# Fitting a minibinder to a chagasin domain

Exposed β-strands pose a mixed chemical problem: a partner has to satisfy backbone hydrogen bonds while accommodating the greasy and charged side chains around them. Here the target was a proteinase inhibitor I42 chagasin domain-containing protein from a Chloroflexota bacterium, and the binder had 67 residues. All structures and outcomes below came from prediction, and none was measured.

Target sequence: MTFSVSPSTAPPSPTGSIRPVSAGKGFGLIPDQDGQVVMVDADTDIIRLVLDDGWTWNVTADSAYLRLSSFGPLYGNGFTAQYWTFKLLQTGETKVSATGTPSCRSVSPPCDQPDRLYSVTIQTR

Starting binder: MNEEEARALVDVLSKAVSDDTEVDAVMPEDDTVAVQYYNKKDGKARFITFPDDSLEDMVEAVKEELN

A model of the two together, with the target as the first chain:
Amino acid sequence: MTFSVSPSTAPPSPTGSIRPVSAGKGFGLIPDQDGQVVMVDADTDIIRLVLDDGWTWNVTADSAYLRLSSFGPLYGNGFTAQYWTFKLLQTGETKVSATGTPSCRSVSPPCDQPDRLYSVTIQTR
Amino acid sequence: MNEEEARALVDVLSKAVSDDTEVDAVMPEDDTVAVQYYNKKDGKARFITFPDDSLEDMVEAVKEELN
């Protein structure tokens, strides 16, 4: 007999920890790397771009190398940022770019901050 | 998980993990929460993603995996 029964006929549900749904090796792209070429291990599962809060970012990546899987707010110790998680699809050289429009330009009175540019080249080895 | 819960999770985890680990950030998604952490001995970022759950259960799950 190798089947299991529903919780209504078995002991109460476990009180232990939940289990992860995924885990792996990541590489973080941060604002300080703007204009740089970064070396990433070929066995890296994801590339995660983290950019400053306060801008509306339009992020561009080559879909042959990077597939966007999720994006949203990132919460760290005492700060908030924005993240984009990419799955690394193949090894090689590829670029991640972003254009940021200041969010304060949409408020009254609008701020006077310029657009921002971000670009980093990834080399996998 | 909402912003308030995510910030509480980051704060609690930063205090609960071993000295060799630094929790960098928490990223809520639709029905999961990704935890990014840094191993101080090798300097490499890693991630673990869990089903979204109560704060107490999340803390315990992360501690079990990182410690």

Each variant was built on the baseline, the best design up to that point, and compared with it.

## The two flanks of the site

The first variant combined A6D, D11W and F50E. Binder Ala6 had rested on target Tyr75, Asp11 had no stable partner, and Phe50 had covered target Ile18, Arg19 and Pro20. It was far inferior by the score, with no reliable pose. Putting carboxylates against two hydrophobic surfaces was a plausible cause, though the changes were not tested separately.

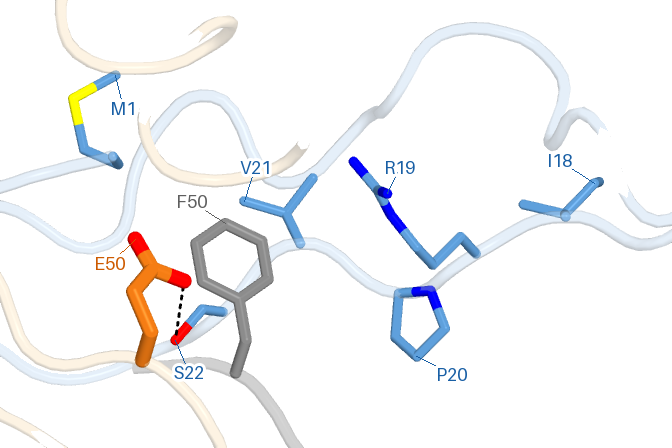
F50E near target Ile18, Arg19 and Pro20, with the old side chain gray, the new one orange and target residues blue. Here and below, any dashes link polar atoms that lie close in one sampled model; the text goes by what most predictions agree on, which may be fewer bonds.

Next came E3W, M27V and A61H. Binder Glu3 had lain against target Tyr75, Met27 against target Arg48, Leu74 and Tyr83, and Ala61 against target Ile18. The score again placed the variant far below the baseline, and no dependable complex emerged. Added bulk on either flank or branching at position 27 could have been responsible.

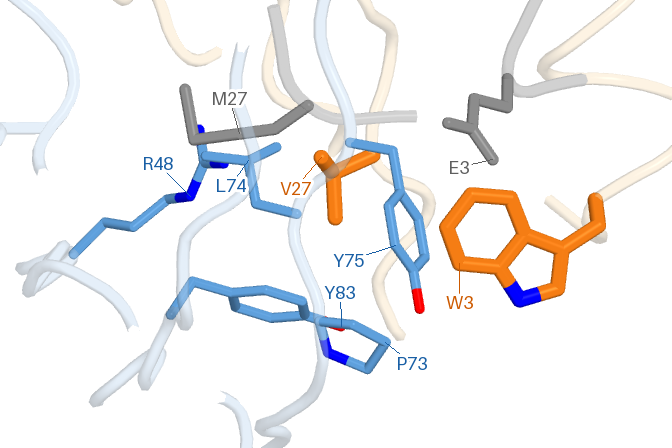
M27V and E3W with target Arg48, Leu74, Tyr75 and Tyr83.

R46L replaced a binder arginine that only grazed target Gly24 and Gly26. This proved inferior. Leucine found no lasting contact, the pose moved, and binder Lys44 lost its salt bridge to target Asp41, so the cost may have been indirect.

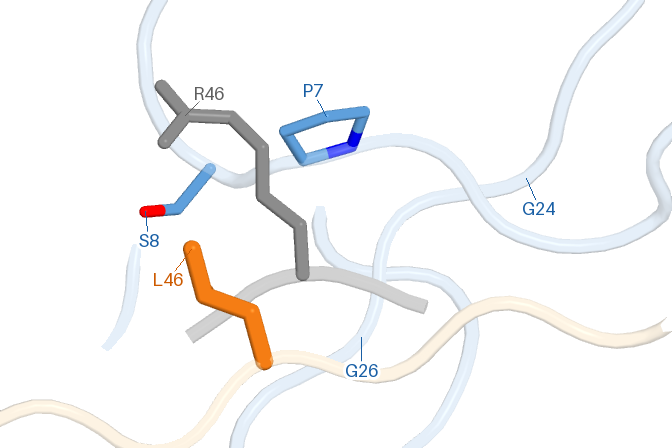
R46L beside target Gly24 and Gly26.

## Strand 1 and its neighbors

M27A, P28V and A61I altered the methionine together with binder Pro28, which had touched target Tyr75, and Ala61, on target Ile18. The result was about level with the baseline. In a shifted pose, Ala27 still reached target Tyr83, Val28 brushed it, and Ile61 met target Val21. The long methionine was apparently dispensable in this combination.

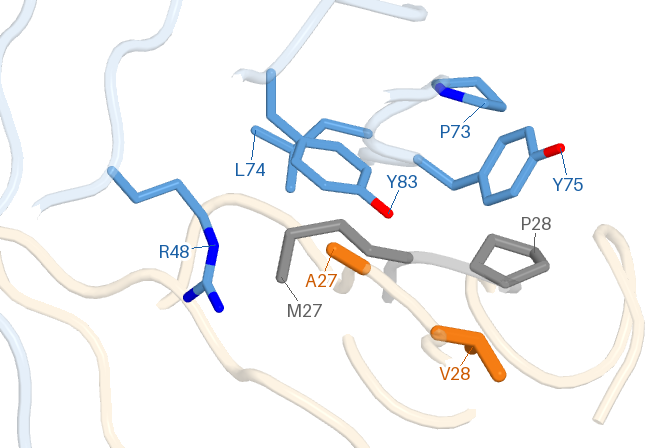
M27A and P28V with target Arg48, Leu74, Tyr75 and Tyr83.

M27T changed only the methionine lying across target Arg48, Leu74 and Tyr83. By the score, it was inferior. Thr27 moved onto target Tyr75, whose backbone hydrogen bond passed from binder Val26 to Ala25. That slip in strand pairing suggested a poor fit for a polar, β-branched residue.

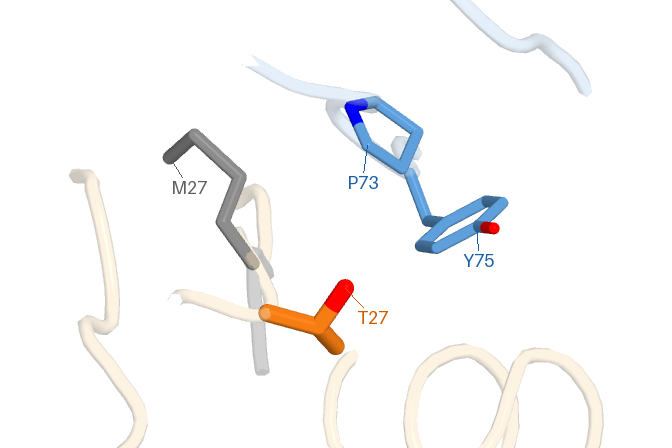
M27T near target Pro73 and Tyr75, with the old binder overlaid on the new pose.

V26A trimmed the binder residue whose backbone paired with target Tyr75. The variant came out inferior. The hydrogen bond survived, although binder Val10 left target Gly76 and Asn77. The contacts offered no clear explanation, but alanine's lower strand propensity may have mattered.

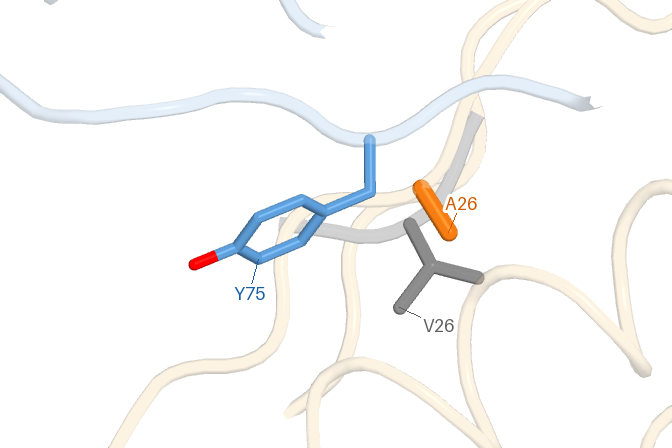
V26A opposite target Tyr75.

M27R put a positive charge where methionine had contacted target Arg48, Leu74 and Tyr83. It was far inferior by the score and yielded no trustworthy pose. Repulsion from target Arg48 and the cost of burying a charge were likely reasons.

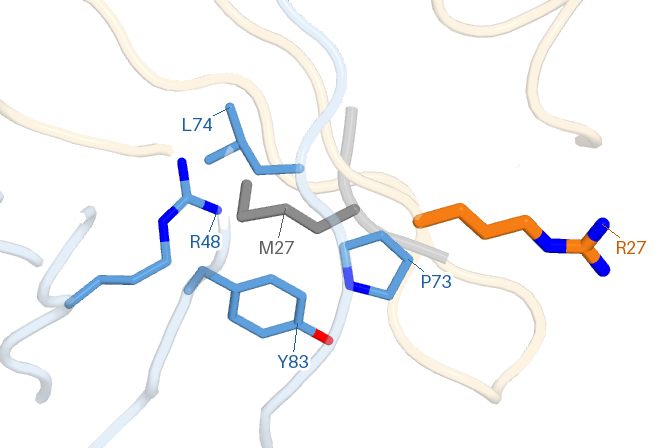
M27R with target Arg48, Leu74 and Tyr83.

A6S, V23I, T32E and E64A were made together. Binder Ala6 had touched target Tyr75, Val23 had no regular contact, Thr32 had skimmed target Val21, and Glu64 had hydrogen-bonded to target Ser17. The score was essentially unchanged, so the starting design remained the baseline. The pose shifted, Ser6 stayed on Tyr75, and the other three made no consistent contact. The bond to Ser17 therefore seemed expendable.

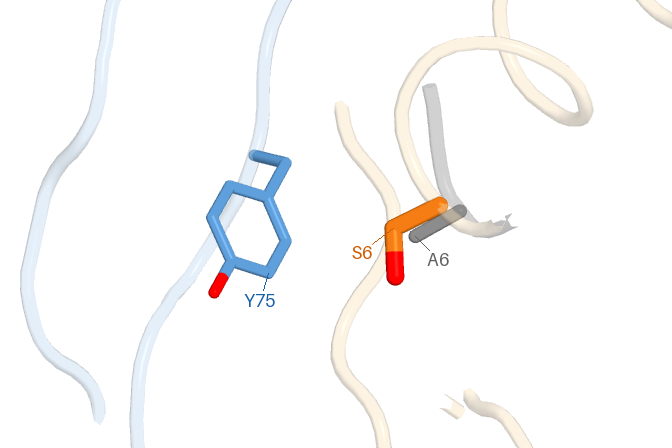
A6S against target Tyr75, with the old binder overlaid on the new pose.

## Strands 2 and 3 across the middle of the site

Another variant carried R7N, M27A and F47T. Besides the methionine, it replaced binder Arg7, which had lain on target Tyr75 and hydrogen-bonded to Thr80, and Phe47, which had contacted target Ala23, Gly24, Lys25 and Ile46. It was far inferior, and no pose could be assigned with confidence. Since M27A had been tolerated before, suspicion fell on the other two changes or the combination.

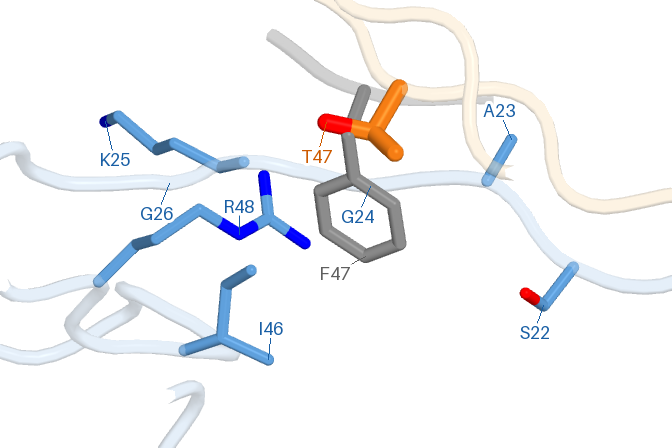
F47T near target Ala23, Gly24, Lys25, Ile46 and Arg48, with the variant overlaid on the earlier pose.

F47S alone replaced that same phenylalanine, whose backbone had also bonded to target Gly24. This variant was superior by the score and became the baseline. Ser47 hydrogen-bonded to target Arg48, and the binder repositioned so that its Glu22 and Asp24 formed salt bridges with target Arg19. A small hydroxyl group probably allowed a seating that the ring had blocked. In hindsight, losing the ring was unlikely to explain the previous result by itself.

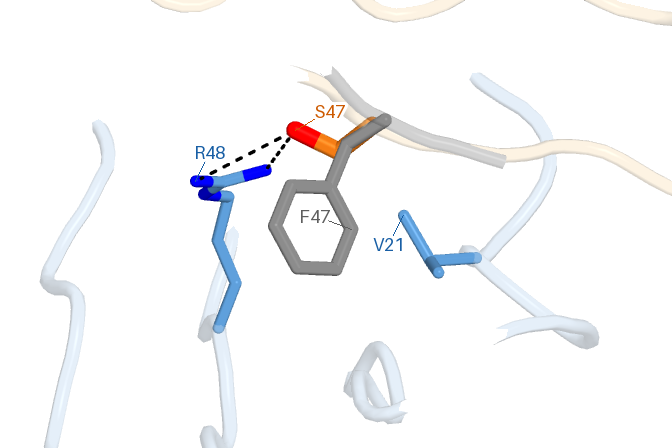
F47S with target Val21 and Arg48, with the old binder overlaid on the new pose.

A34L enlarged a binder residue at the very edge of contact with target Arg48. The score rated it inferior. Leu34 did press against Arg48, but binder Arg7 lost its hydrogen bond to the backbone of target Phe79. The extra bulk may have disturbed the fit farther along the interface.

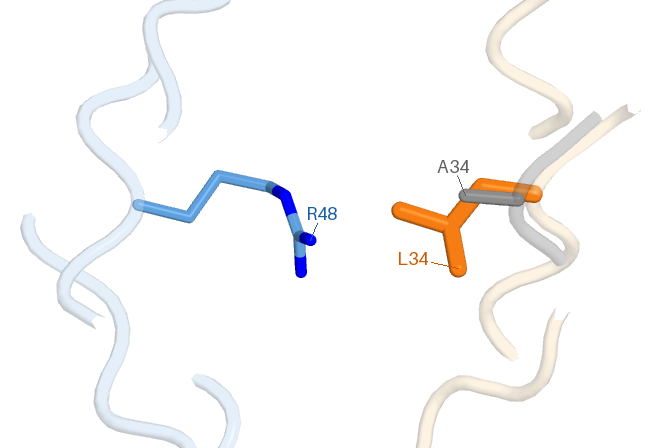
A34L beside target Arg48.

E22R, T32E, Y38R and R46Y followed. Binder Glu22 and Tyr38 had both engaged target Arg19, Thr32 had no steady partner, and Arg46 had touched target Ala23. The variant roughly tied with the baseline and was not kept. As the pose moved, Arg22 and Glu32 were left without partners, Arg38 grazed target Ile30, and Tyr46 settled on target Phe27. New contacts, including a backbone bond from binder Ala45 to target Gly28, may have offset those lost at Arg19.

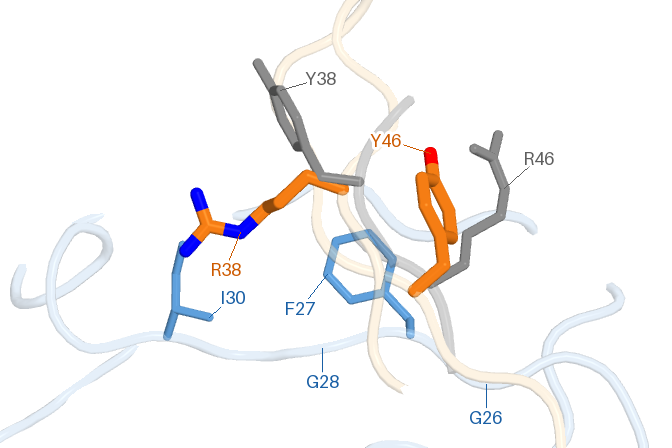
R46Y and Y38R with target Gly26, Phe27, Gly28 and Ile30, with the old binder overlaid on the new pose.

## Around target Leu74, Tyr75 and Arg48

D24I, M27A and Q36F came as a set. Binder Asp24 had formed a salt bridge with target Arg19, Met27 still lay on target Arg48, Leu74 and Tyr83, and Gln36 had bonded to the Arg19 backbone and touched target Val21. The set was superior by the score, and all three were carried forward. In the new pose, Phe36 covered target Arg48, Val50 and Leu74, Ala27 kept Tyr83, and Ile24 lightly met target Gly76, Asn77 and Phe79. The ring plausibly filled space vacated by methionine, though no variant isolated its contribution.

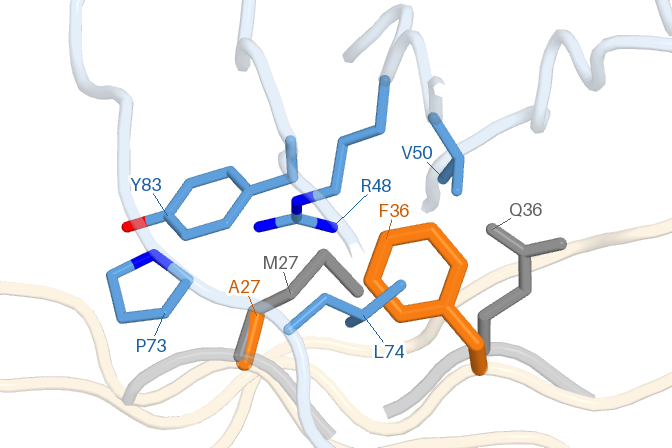
Q36F and M27A with target Arg48, Val50, Leu74 and Tyr83, with the old binder overlaid on the new pose.

R7K, V26T and K44I changed three hydrogen-bonding positions. Binder Arg7 had rested on target Tyr75 and bonded to Thr80 and the backbones of Gly76 and Phe79. Binder Val26 had paired with Tyr75, while Lys44 had touched target Phe27 and bonded to the Met39 backbone. The outcome was far inferior. Thr26 kept the pairing, but Lys7 and Ile44 retained only their packing, and binder Arg46 lost a salt bridge to target Asp41. Lysine probably could not reproduce arginine's branched network of hydrogen bonds, although the blame may have been shared.

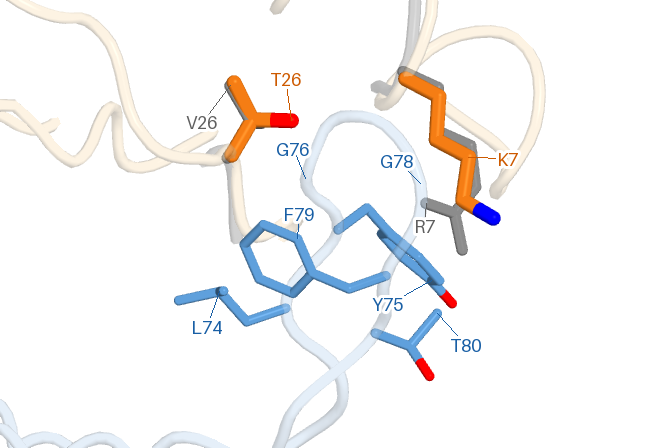
R7K and V26T with target Tyr75, Gly76, Phe79 and Thr80.

The next changes were E29V, Y38R, A45V and T49D. Binder Glu29 had formed a salt bridge with target Arg48 and contacted Tyr83 and Thr85, while Tyr38 had no stable partner. Binder Ala45 had paired with target Gly28, and Thr49 had bonded to target Val21, Gly24 and Arg48. The score found this variant superior, making it the baseline. Asp49 took over the salt bridge, Val29 stayed on Tyr83, Val45 kept its pairing and added target Ile30, and Arg38 remained unengaged. Relocating the acid and adding hydrophobic contact may both have helped.

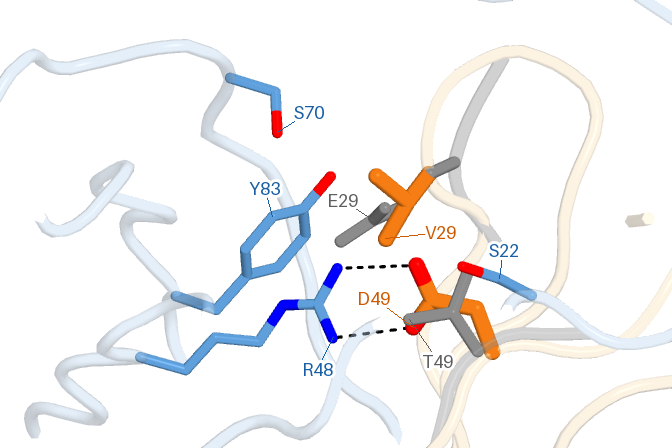
T49D and E29V with target Ser22, Arg48, Ser70 and Tyr83, with the old binder overlaid on the new pose.

A25G removed the binder methyl group that had sat on target Leu74. It was superior by the score and was retained. Gly25 only skimmed target Leu74, Tyr75 and Gly76, but binder Phe36 now reached target Tyr83 and Thr32 met target Val21. Extra room or backbone freedom presumably let the surfaces settle together.

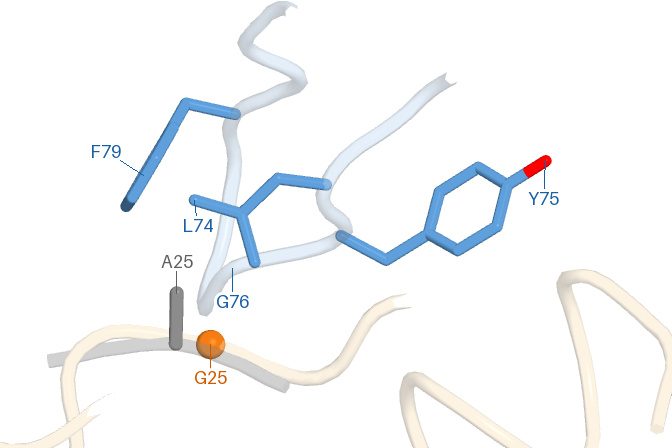
A25G near target Leu74, Tyr75, Gly76 and Phe79.

## The whole interface

That last variant was the best overall, far superior to the start by the score, with a confidently predicted interface. It carried D24I, A25G, M27A, E29V, Q36F, Y38R, A45V, F47S and T49D.

Final binder: MNEEEARALVDVLSKAVSDDTEVIGVAPVDDTVAVFYRNKKDGKVRSIDFPDDSLEDMVEAVKEELN

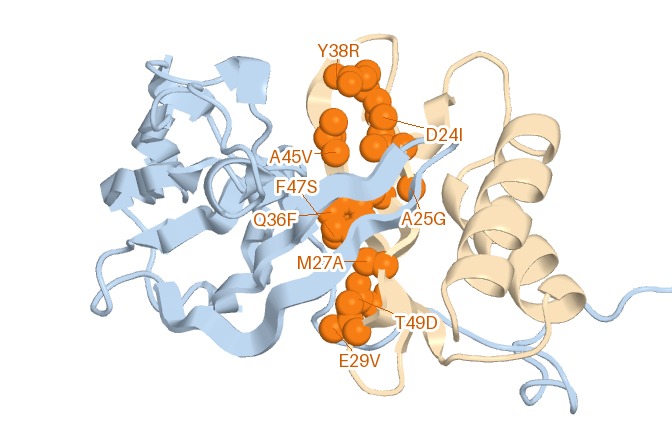
The final complex, with the target pale blue, the binder pale orange and side chains that differ from the start as orange spheres.

The predictions favored backbone pairing on both sides of the site: binder Val26 with target Tyr75, and binder positions 45, 47 and 49 with target Gly28, Gly26 and Val21. Between them, they favored an aromatic ring at binder position 36 over target Val50, Leu74 and Tyr83, with small residues at binder positions 25, 27 and 34. Target Arg48 was best served by a small hydroxyl at binder position 47 and an acid at 49. On the flanks, the preferred models kept binder Arg7 bonded to target Gly76, Phe79 and Thr80, Lys44 and Arg46 by target Met39 and Asp41, and Phe50 on target Ile18 and Pro20.

The predictions disfavored arginine or threonine at binder position 27, alanine at 26, and leucine at 34 or 46. Replacing binder Arg7 or putting an acid at position 50 also looked risky, though that evidence came only from combined changes.